Student: The target is putative GTP cyclohydrolase 1 type 2: MYKLVFFVPESHKELVKEAIFNAGAGQFDGYEFCSWETLGTGQFRPLSGSQPFIGESGKIEQVNEYRVETICTNDTIKAAVSALKLAHPYEEPAYQYWLVNQEDF

The starting antibody Fv is: VH: QVQLVQSGAEVKKPGSSVKVSCKASGGIFEQYDYNWVRQAPGQGLEWMGGIVAIVSRANYAQKFQGRVTITADKSTSTAYMELSSLRSEDTAVYYCARPPKIKRPSGEYLDVWGQGTTVTVSS VL: QSVLTQPPSASGTPGQRVTISCSGSSSNFGRYYINWYQQLPGTAPKLLIYDNNKRASGVPDRFSGSKSGTSASLAISGLQSEDEADYYCAAFDLSLFAWVFGGGIKLTVL

The predicted pose of the binder on its target:
């Protein structure tokens, strides 16, 4: 079982969730569309480069965004990540996934 | 290289419907949302609605709810706007527009616009 | 009720600096990322400014945007005859889940 985490602006949060759920994310033990989210502040500093946007390099940027979590099976994680990339407004979405254990008790 | 090319001008009678097409080129069609904005003669820009192509979800301005249908066809890379029960005040230029994929976090904006489609509603 | 309000017209002479305004009538204005669109006669709108103050690709640096309080401004320095156009402010309103446009302002270059 995988935990899938991604970061998304409010404008695209629900549509990205819908896209990954349609690809099989968020299904667990008789439930579907399972997720958790929190609003937070994303932060980054653009590095200087050859691009024409002069004056913005080296400044800390802050954006309001949601951290969204869901679960995927081994069978669904690849399709979910593909759907995430297609639906997300960014060319390079911030996302991570990792194996998790869920033991029977 | 990214373009939105719209269908040609139309003359319609009151009470009929019109379906305007917006063919996208450049990029992967379903990665974008497609918005429809109209402009009556001598008037400002008015958003009608848009569609998120990847999930085929349309959203409409309240003014047009029930008269407008926005669809997208991945196989032809074309978005459509259909407006029914036409009235003379629906005479306008109809634009499609879309946002970019963005490299840095930003607010929403519409950087690619179609050339516009003139719809004339007259008896 | 217009969410974004613009004066109907403005004018200037070549070489002058002009400022075009856009005001918000709702508490949501502070959360807006303001766009500015230029519309030349008979053409589609063209994006000039996004995120309140960032120029779109290919837009001359004599165009600049700002936002403060309940107001946003587009400034045009070194005014040229080809700047004669209609100018719209706009934003995506997350609470309405809708695009909102100002009424537009006709800029005349004398």
């Amino acid at each position: 079982m995988y935990k899938l985490v991604f970061f998304v602006p409010e404008s695209h949060k629900e549509l990205v969730k819908e896209a990954i759920f349609n690809a099989g994310a968020g299904q667990f033990d008789g439930y579907e569309f399972c997720s958790w989210e929190t609003l937070g502040t994303g932060q980054f500093r653009p590095l200087s480069g050859s691009q024409p946007f002069i004056g913005e390099s080296g400044k800390i940027e802050q954006v309001n965004e949601y951290r969204v979590e869901t679960i995927c099976t081994n069978d669904t994680i690849k399709a979910a990540v593909s759907a995430l990339k297609l639906a997300h407004p960014y060319e390079e979405p911030a996302y991570q996934y990792w194996l998790v254990n869920q033991e029977d008790f | 290289q990214v373009q939105l090319v719209q269908s040609g001008a139309e003359v319609k009678k009151p009470g009929s419907s019109v379906k305007v097409s917006c063919k996208a080129s450049g990029g992967i069609f379903e990665q974008y949302d497609y918005n429809w904005v109209r402009q009556a003669p001598g008037q400002g820009l008015e958003w009608m609605g848009g569609i998120v192509a990847i999930v085929s979800r349309a959203n409409y301005a309240q003014k047009f709810q029930g008269r407008v249908t926005i669809t997208a066809d991945k196989s032809t890379s074309t978005a459509y706007m259909e407006l029914s029960s036409l009235r003379s005040e629906d005479t306008a230029v109809y634009y499609c527009a879309r946002p970019p994929k963005i490299k840095r976090p930003s607010g929403e904006y519409l950087d690619v616009w179609g050339q516009g489609t003139t719809v004339t509603v007259s008896s | 009720q217009s969410v974004l309000t613009q004066p109907p017209s403005a004018s200037g002479t070549p070489g002058q600096r002009v400022t075009i305004s856009c005001s918000g009538s709702s508490s949501n204005f502070g959360r807006y990322y303001i766009n500015w669109y230029q519309q030349l006669p008979g053409t589609a709108p063209k994006l000039l400014i996004y995120d309140n103050n960032k120029r779109a690709s290919g837009v001359p640096d004599r165009f600049s945007g700002s936002k403060s309080g309940t107001s946003a401004s587009l400034a045009i320095s070194g005014l040229q005859s080809e700047d004669e156009a209609d100018y719209y402010c706009a934003a995506f309103d997350l609470s309405l889940f809708a695009w909102v446009f100002g009424g537009g302002i006709k800029l005349t270059v004398l």

All structures and effects here are computed predictions, with no binding measurements behind them.

Numbering each chain sequentially, what does heavy-chain P105→K do?

Tutor: The proline, in CDR-H3, rests against target F44, V63 and Y90. Lysine is predicted to improve binding greatly, and this mutant becomes the parent. Of those contacts it keeps only V63, but heavy-chain R104 gains a salt bridge to target E65 and, along with heavy-chain K101, meets target Y90. A few contacts elsewhere are lost. Removing the rigid proline may let the loop place its neighbors better.

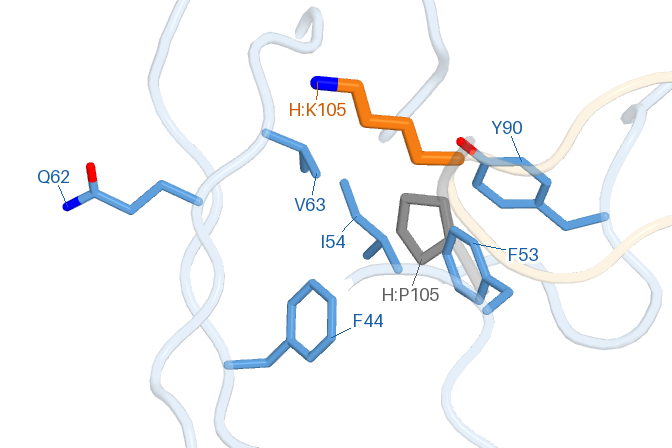
Heavy-chain P105→K is shown near target F44, V63 and Y90, with the old side chain gray, the new one orange and target residues blue. Only one of the repeated predictions is pictured each time, with dashes for its possible hydrogen bonds; the text counts only contacts that most of the models share.

Student: What about heavy-chain V55→I, in CDR-H2?

Tutor: Valine lies against E18 and A19 on a target helix. The mutation is predicted to impair binding, so valine stays. Isoleucine also reaches target L15, but the contacts that heavy-chain K101 and R104 have just gained disappear. That loss, including the salt bridge, may outweigh the extra packing.

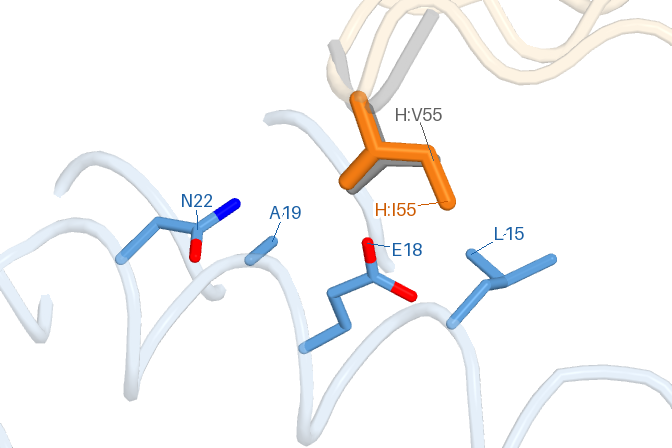
Heavy-chain V55→I is shown beside target L15, E18, A19 and N22.

Student: How does light-chain F97→N fare?

Tutor: This CDR-L3 phenylalanine touches target L15. Asparagine is predicted to impair binding severely and is not kept. The mutant cannot be placed reliably on the target. A small polar amide is probably a poor substitute for a ring that covers a hydrophobic leucine.

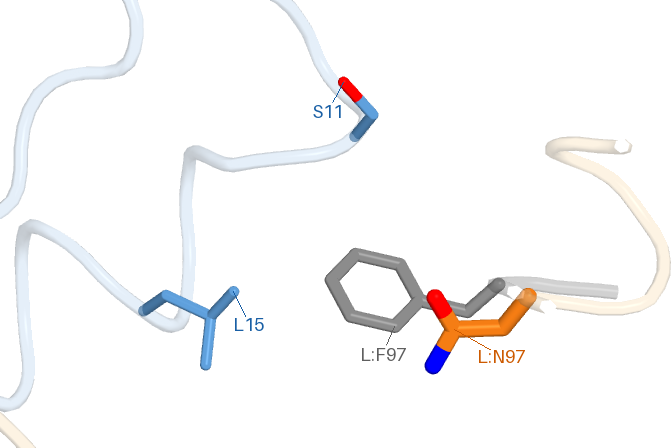
Light-chain F97→N is laid onto the parent's pose, near target S11 and L15.

Student: And heavy-chain S106→W?

Tutor: The serine, in CDR-H3, makes no consistent contact with the target. Tryptophan is predicted to impair binding sharply, and the parent stands. No dependable binding arrangement emerges, and no lost serine contact explains why. The large ring might crowd the loop or change its shape.

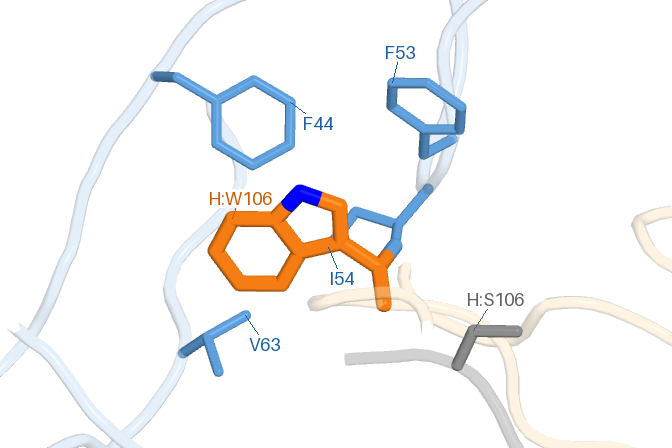
Heavy-chain S106→W appears with target F44, F53, I54 and V63.

Student: What happens with heavy-chain K101→F, in the same loop?

Tutor: The lysine hydrogen-bonds to the backbone of target L86 and H88 and lies along P89, Y90 and E91. Replacing it is predicted to impair binding greatly, so it remains. The mutant's position on the target is uncertain. Lysine's amine suits the backbone carbonyls exposed where a helix ends, and phenylalanine's inability to donate those hydrogen bonds is a likely cause.

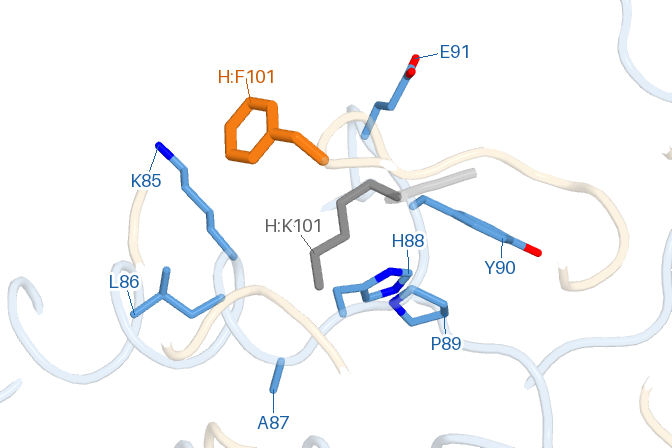
Heavy-chain K101→F is overlaid on the parent's pose, with target residues K85 through E91.

Student: What does heavy-chain R104→V do?

Tutor: This CDR-H3 arginine leans on target F44 and Y90 and pairs with E65. The mutation is predicted to impair binding severely and is dropped. The modelled complex is too uncertain to show new contacts. Valine lacks the charge for the glutamate, and probably the reach for the aromatic rings.

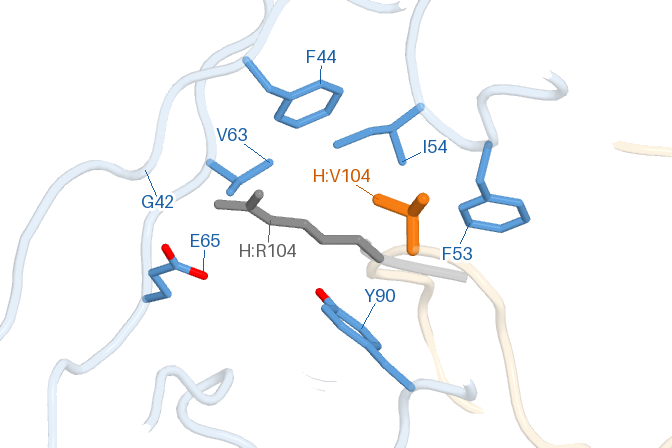
Heavy-chain R104→V is drawn with target F44, E65 and Y90.

Student: How about heavy-chain V55→M?

Tutor: The parent's valine still touches target E18 and A19. Methionine is predicted to impair binding greatly, so the parent is unchanged. No trustworthy placement results. A longer, flexible side chain may fit less well against this helix than a compact, branched one.

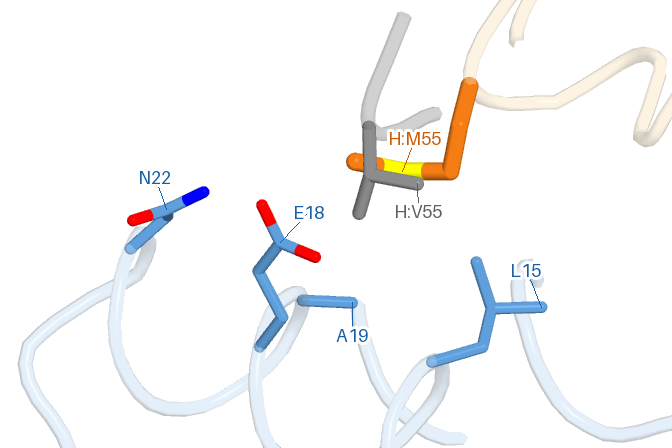
Heavy-chain V55→M appears alongside target L15, E18, A19 and N22.

Student: What comes of light-chain L94→E?

Tutor: The leucine, in CDR-L3, contacts S11 in a target loop. Glutamate is predicted to improve binding by a wide margin and joins heavy-chain K105 in the new parent. It touches the same serine, while heavy-chain V52 regains an earlier contact with target L15. A polar side chain may suit the serine's surroundings better, but no new hydrogen bond or salt bridge appears, so the contacts hardly explain the size of the effect.

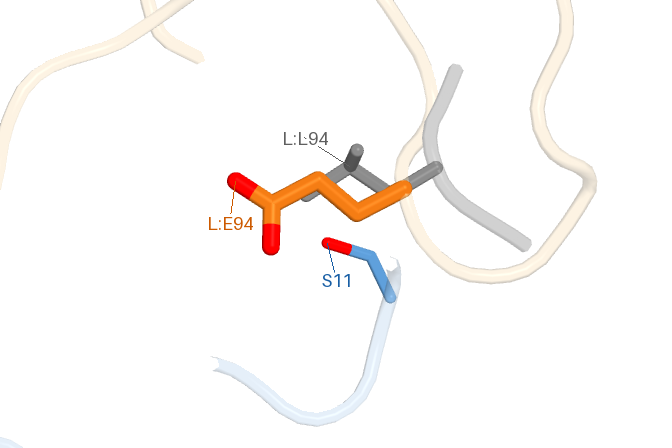
Light-chain L94→E is shown next to target S11.

Student: What does heavy-chain V55→I do in this parent?

Tutor: Valine again sits against target E18 and A19. This time the mutation is predicted to leave binding about the same, and it is not adopted. Isoleucine adds target L15 and heavy-chain I54 gains target A19, while heavy-chain R57 loses its contact with that leucine. The heavy-chain R104 salt bridge survives, which may explain why the same mutation is tolerated in this background.

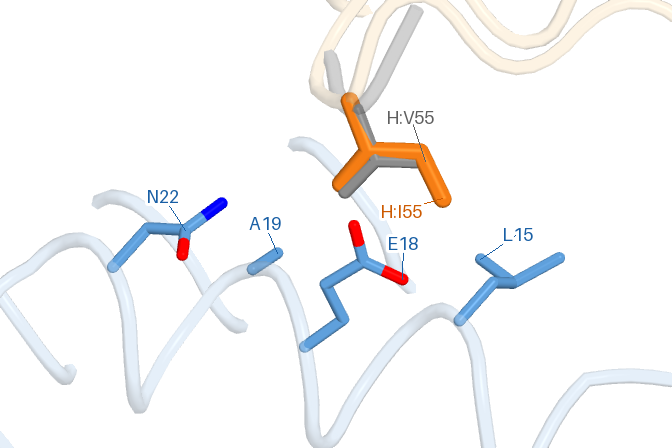
Heavy-chain V55→I is drawn with target L15, E18, A19 and N22.

Student: And heavy-chain Q31→A, in CDR-H1?

Tutor: The glutamine touches L86 on a target helix. Alanine is predicted to improve binding and is carried forward into the parent. It keeps that contact, and heavy-chain I54 now meets target A19. A methyl group plausibly suits the leucine better than a long polar side chain, and may let the neighboring loop settle closer.

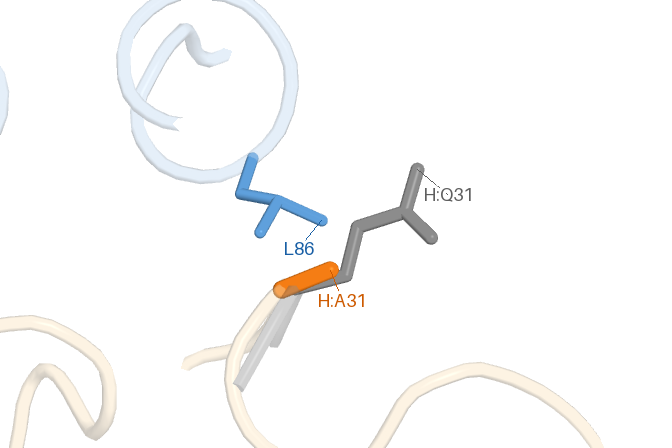
Heavy-chain Q31→A appears beside target L86.

Student: How does heavy-chain I102→Y turn out?

Tutor: This CDR-H3 isoleucine rests on target Y90, and its backbone hydrogen-bonds to the backbone of target P89 and E91. Tyrosine is predicted to impair binding sharply, so isoleucine stays. The new residue touches target Y90 and E91, but the backbone bonds vanish and the antibody shifts. Among other changes, heavy-chain A31 leaves target L86 and heavy-chain R104 reaches target F53. The ring is probably too bulky for the backbones to stay paired.

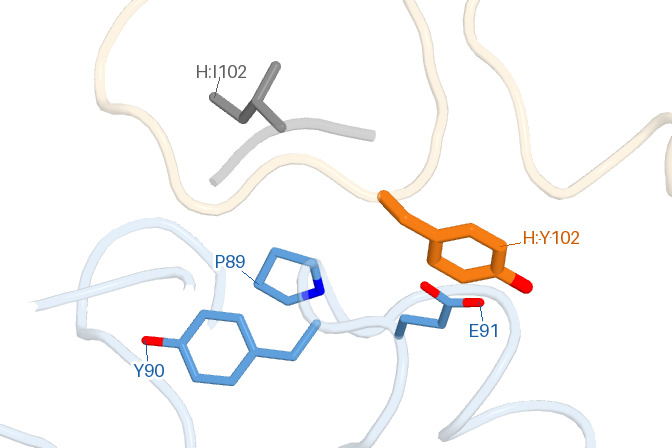
Heavy-chain I102→Y is shown with target P89, Y90 and E91, the parent laid onto the mutant's pose.

Student: What about heavy-chain I28→M?

Tutor: The isoleucine, in CDR-H1, contacts target L86. Predicted binding is essentially unchanged, and the parent is retained. Methionine touches the same leucine, suggesting that either hydrophobic side chain can serve.

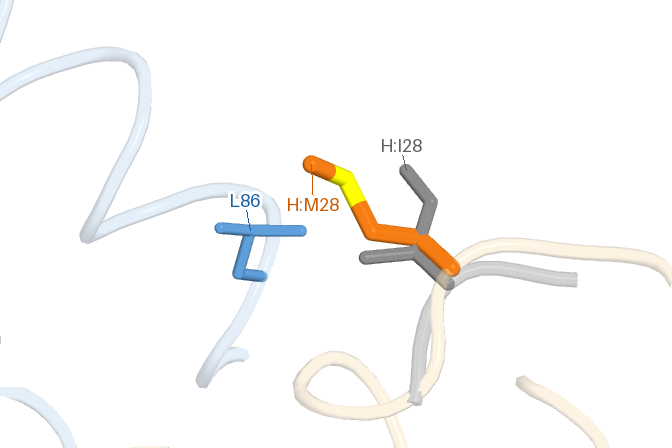
Heavy-chain I28→M is drawn next to target L86.

Student: With heavy-chain A31 in place, what does heavy-chain V55→I do?

Tutor: Valine's partners remain target E18 and A19. The mutation is predicted to make little difference to binding, so valine is kept. Isoleucine picks up target L15 as heavy-chain R57 lets go of it, which looks like an even trade.

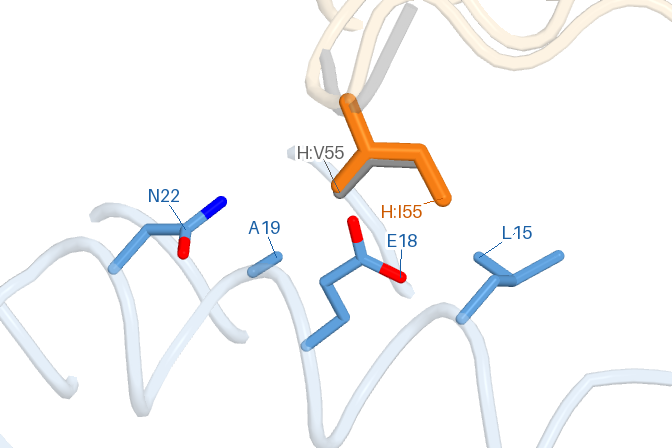
Heavy-chain V55→I appears near target L15, E18, A19 and N22.

Student: How does heavy-chain R104→K compare with the parent?

Tutor: Arginine lies against target F44 and Y90 and forms the salt bridge to E65. Binding is predicted to hold roughly steady, and arginine stays. Lysine reproduces all those interactions. Together with the valine mutant, this suggests that length and positive charge matter more than arginine's particular head group.

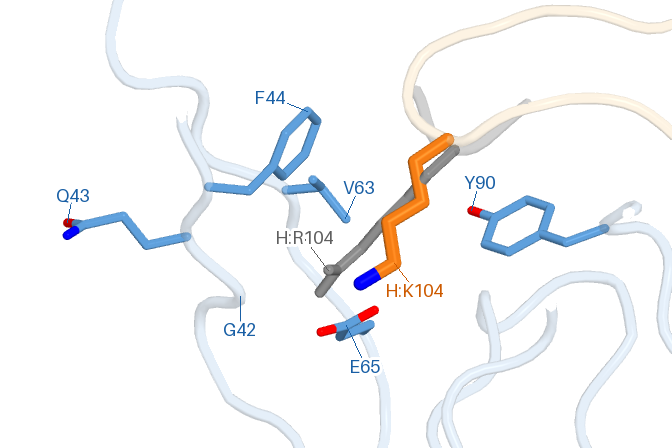
Heavy-chain R104→K is shown among target F44, V63, E65 and Y90.

Student: And heavy-chain E108→R?

Tutor: This CDR-H3 glutamate only grazes target H12 and P89. Reversing its charge is predicted to have little effect on binding, and the mutation is not kept. Arginine settles against target H12, and heavy-chain K103 gains target P52. The position seems too peripheral for its charge to count for much.

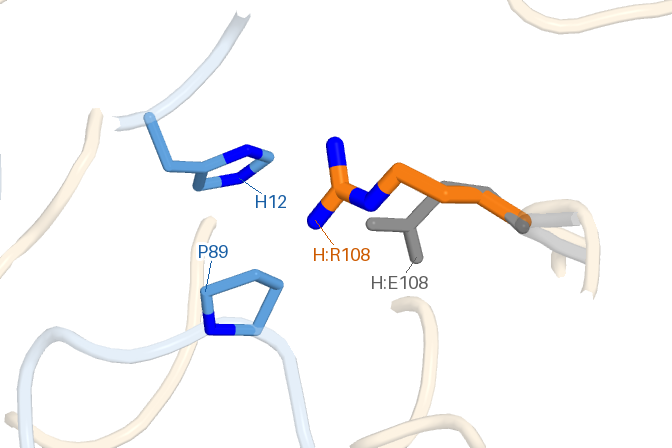
Heavy-chain E108→R is drawn beside target H12 and P89.

Student: Which design ranks highest overall?

Tutor: The one combining heavy-chain P105→K, heavy-chain Q31→A and light-chain L94→E. Together they are predicted to improve binding greatly over the start, and the modelled interface is confident. Its sequence is: VH: QVQLVQSGAEVKKPGSSVKVSCKASGGIFEAYDYNWVRQAPGQGLEWMGGIVAIVSRANYAQKFQGRVTITADKSTSTAYMELSSLRSEDTAVYYCARPPKIKRKSGEYLDVWGQGTTVTVSS VL: QSVLTQPPSASGTPGQRVTISCSGSSSNFGRYYINWYQQLPGTAPKLLIYDNNKRASGVPDRFSGSKSGTSASLAISGLQSEDEADYYCAAFDESLFAWVFGGGIKLTVL

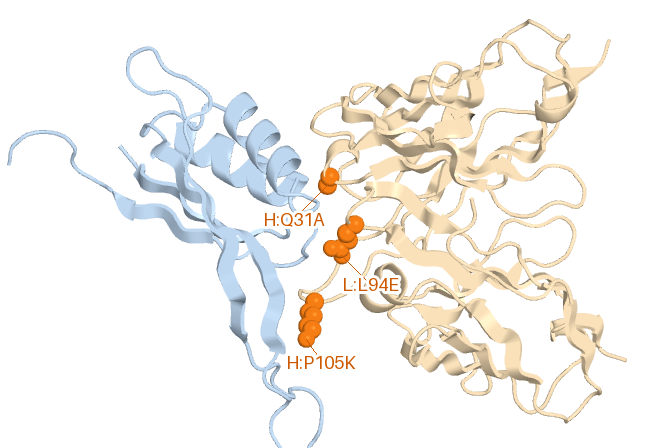
The whole final complex is shown with the target pale blue, the binder pale orange and the side chains that differ from the start as orange spheres.

Student: What does this target want from a binder?

Tutor: The predictions favor a positively charged CDR-H3 that also engages the target's backbone. Heavy-chain K101 and I102 supply hydrogen bonds along target L86 to E91. Heavy-chain K103, R104 and K105 form salt bridges in the final design with target E91, E65 and E61 respectively, and lysine serves about equally at 104.

On the target's helices, they favor hydrophobic cover: heavy-chain I28, I54 and a small A31 around target L86, a compact heavy-chain V55 at target A19, and heavy-chain V52 with light-chain F97 on target L15. Heavy-chain R57 pairs with target E18, and glutamate is preferred to leucine at light-chain 94.

They argue against aromatic replacements at heavy-chain 101, 102 and 106, and against valine at 104, proline at 105 and methionine at 55 in that chain. They also disfavor trading the ring of light-chain F97 for a small polar group.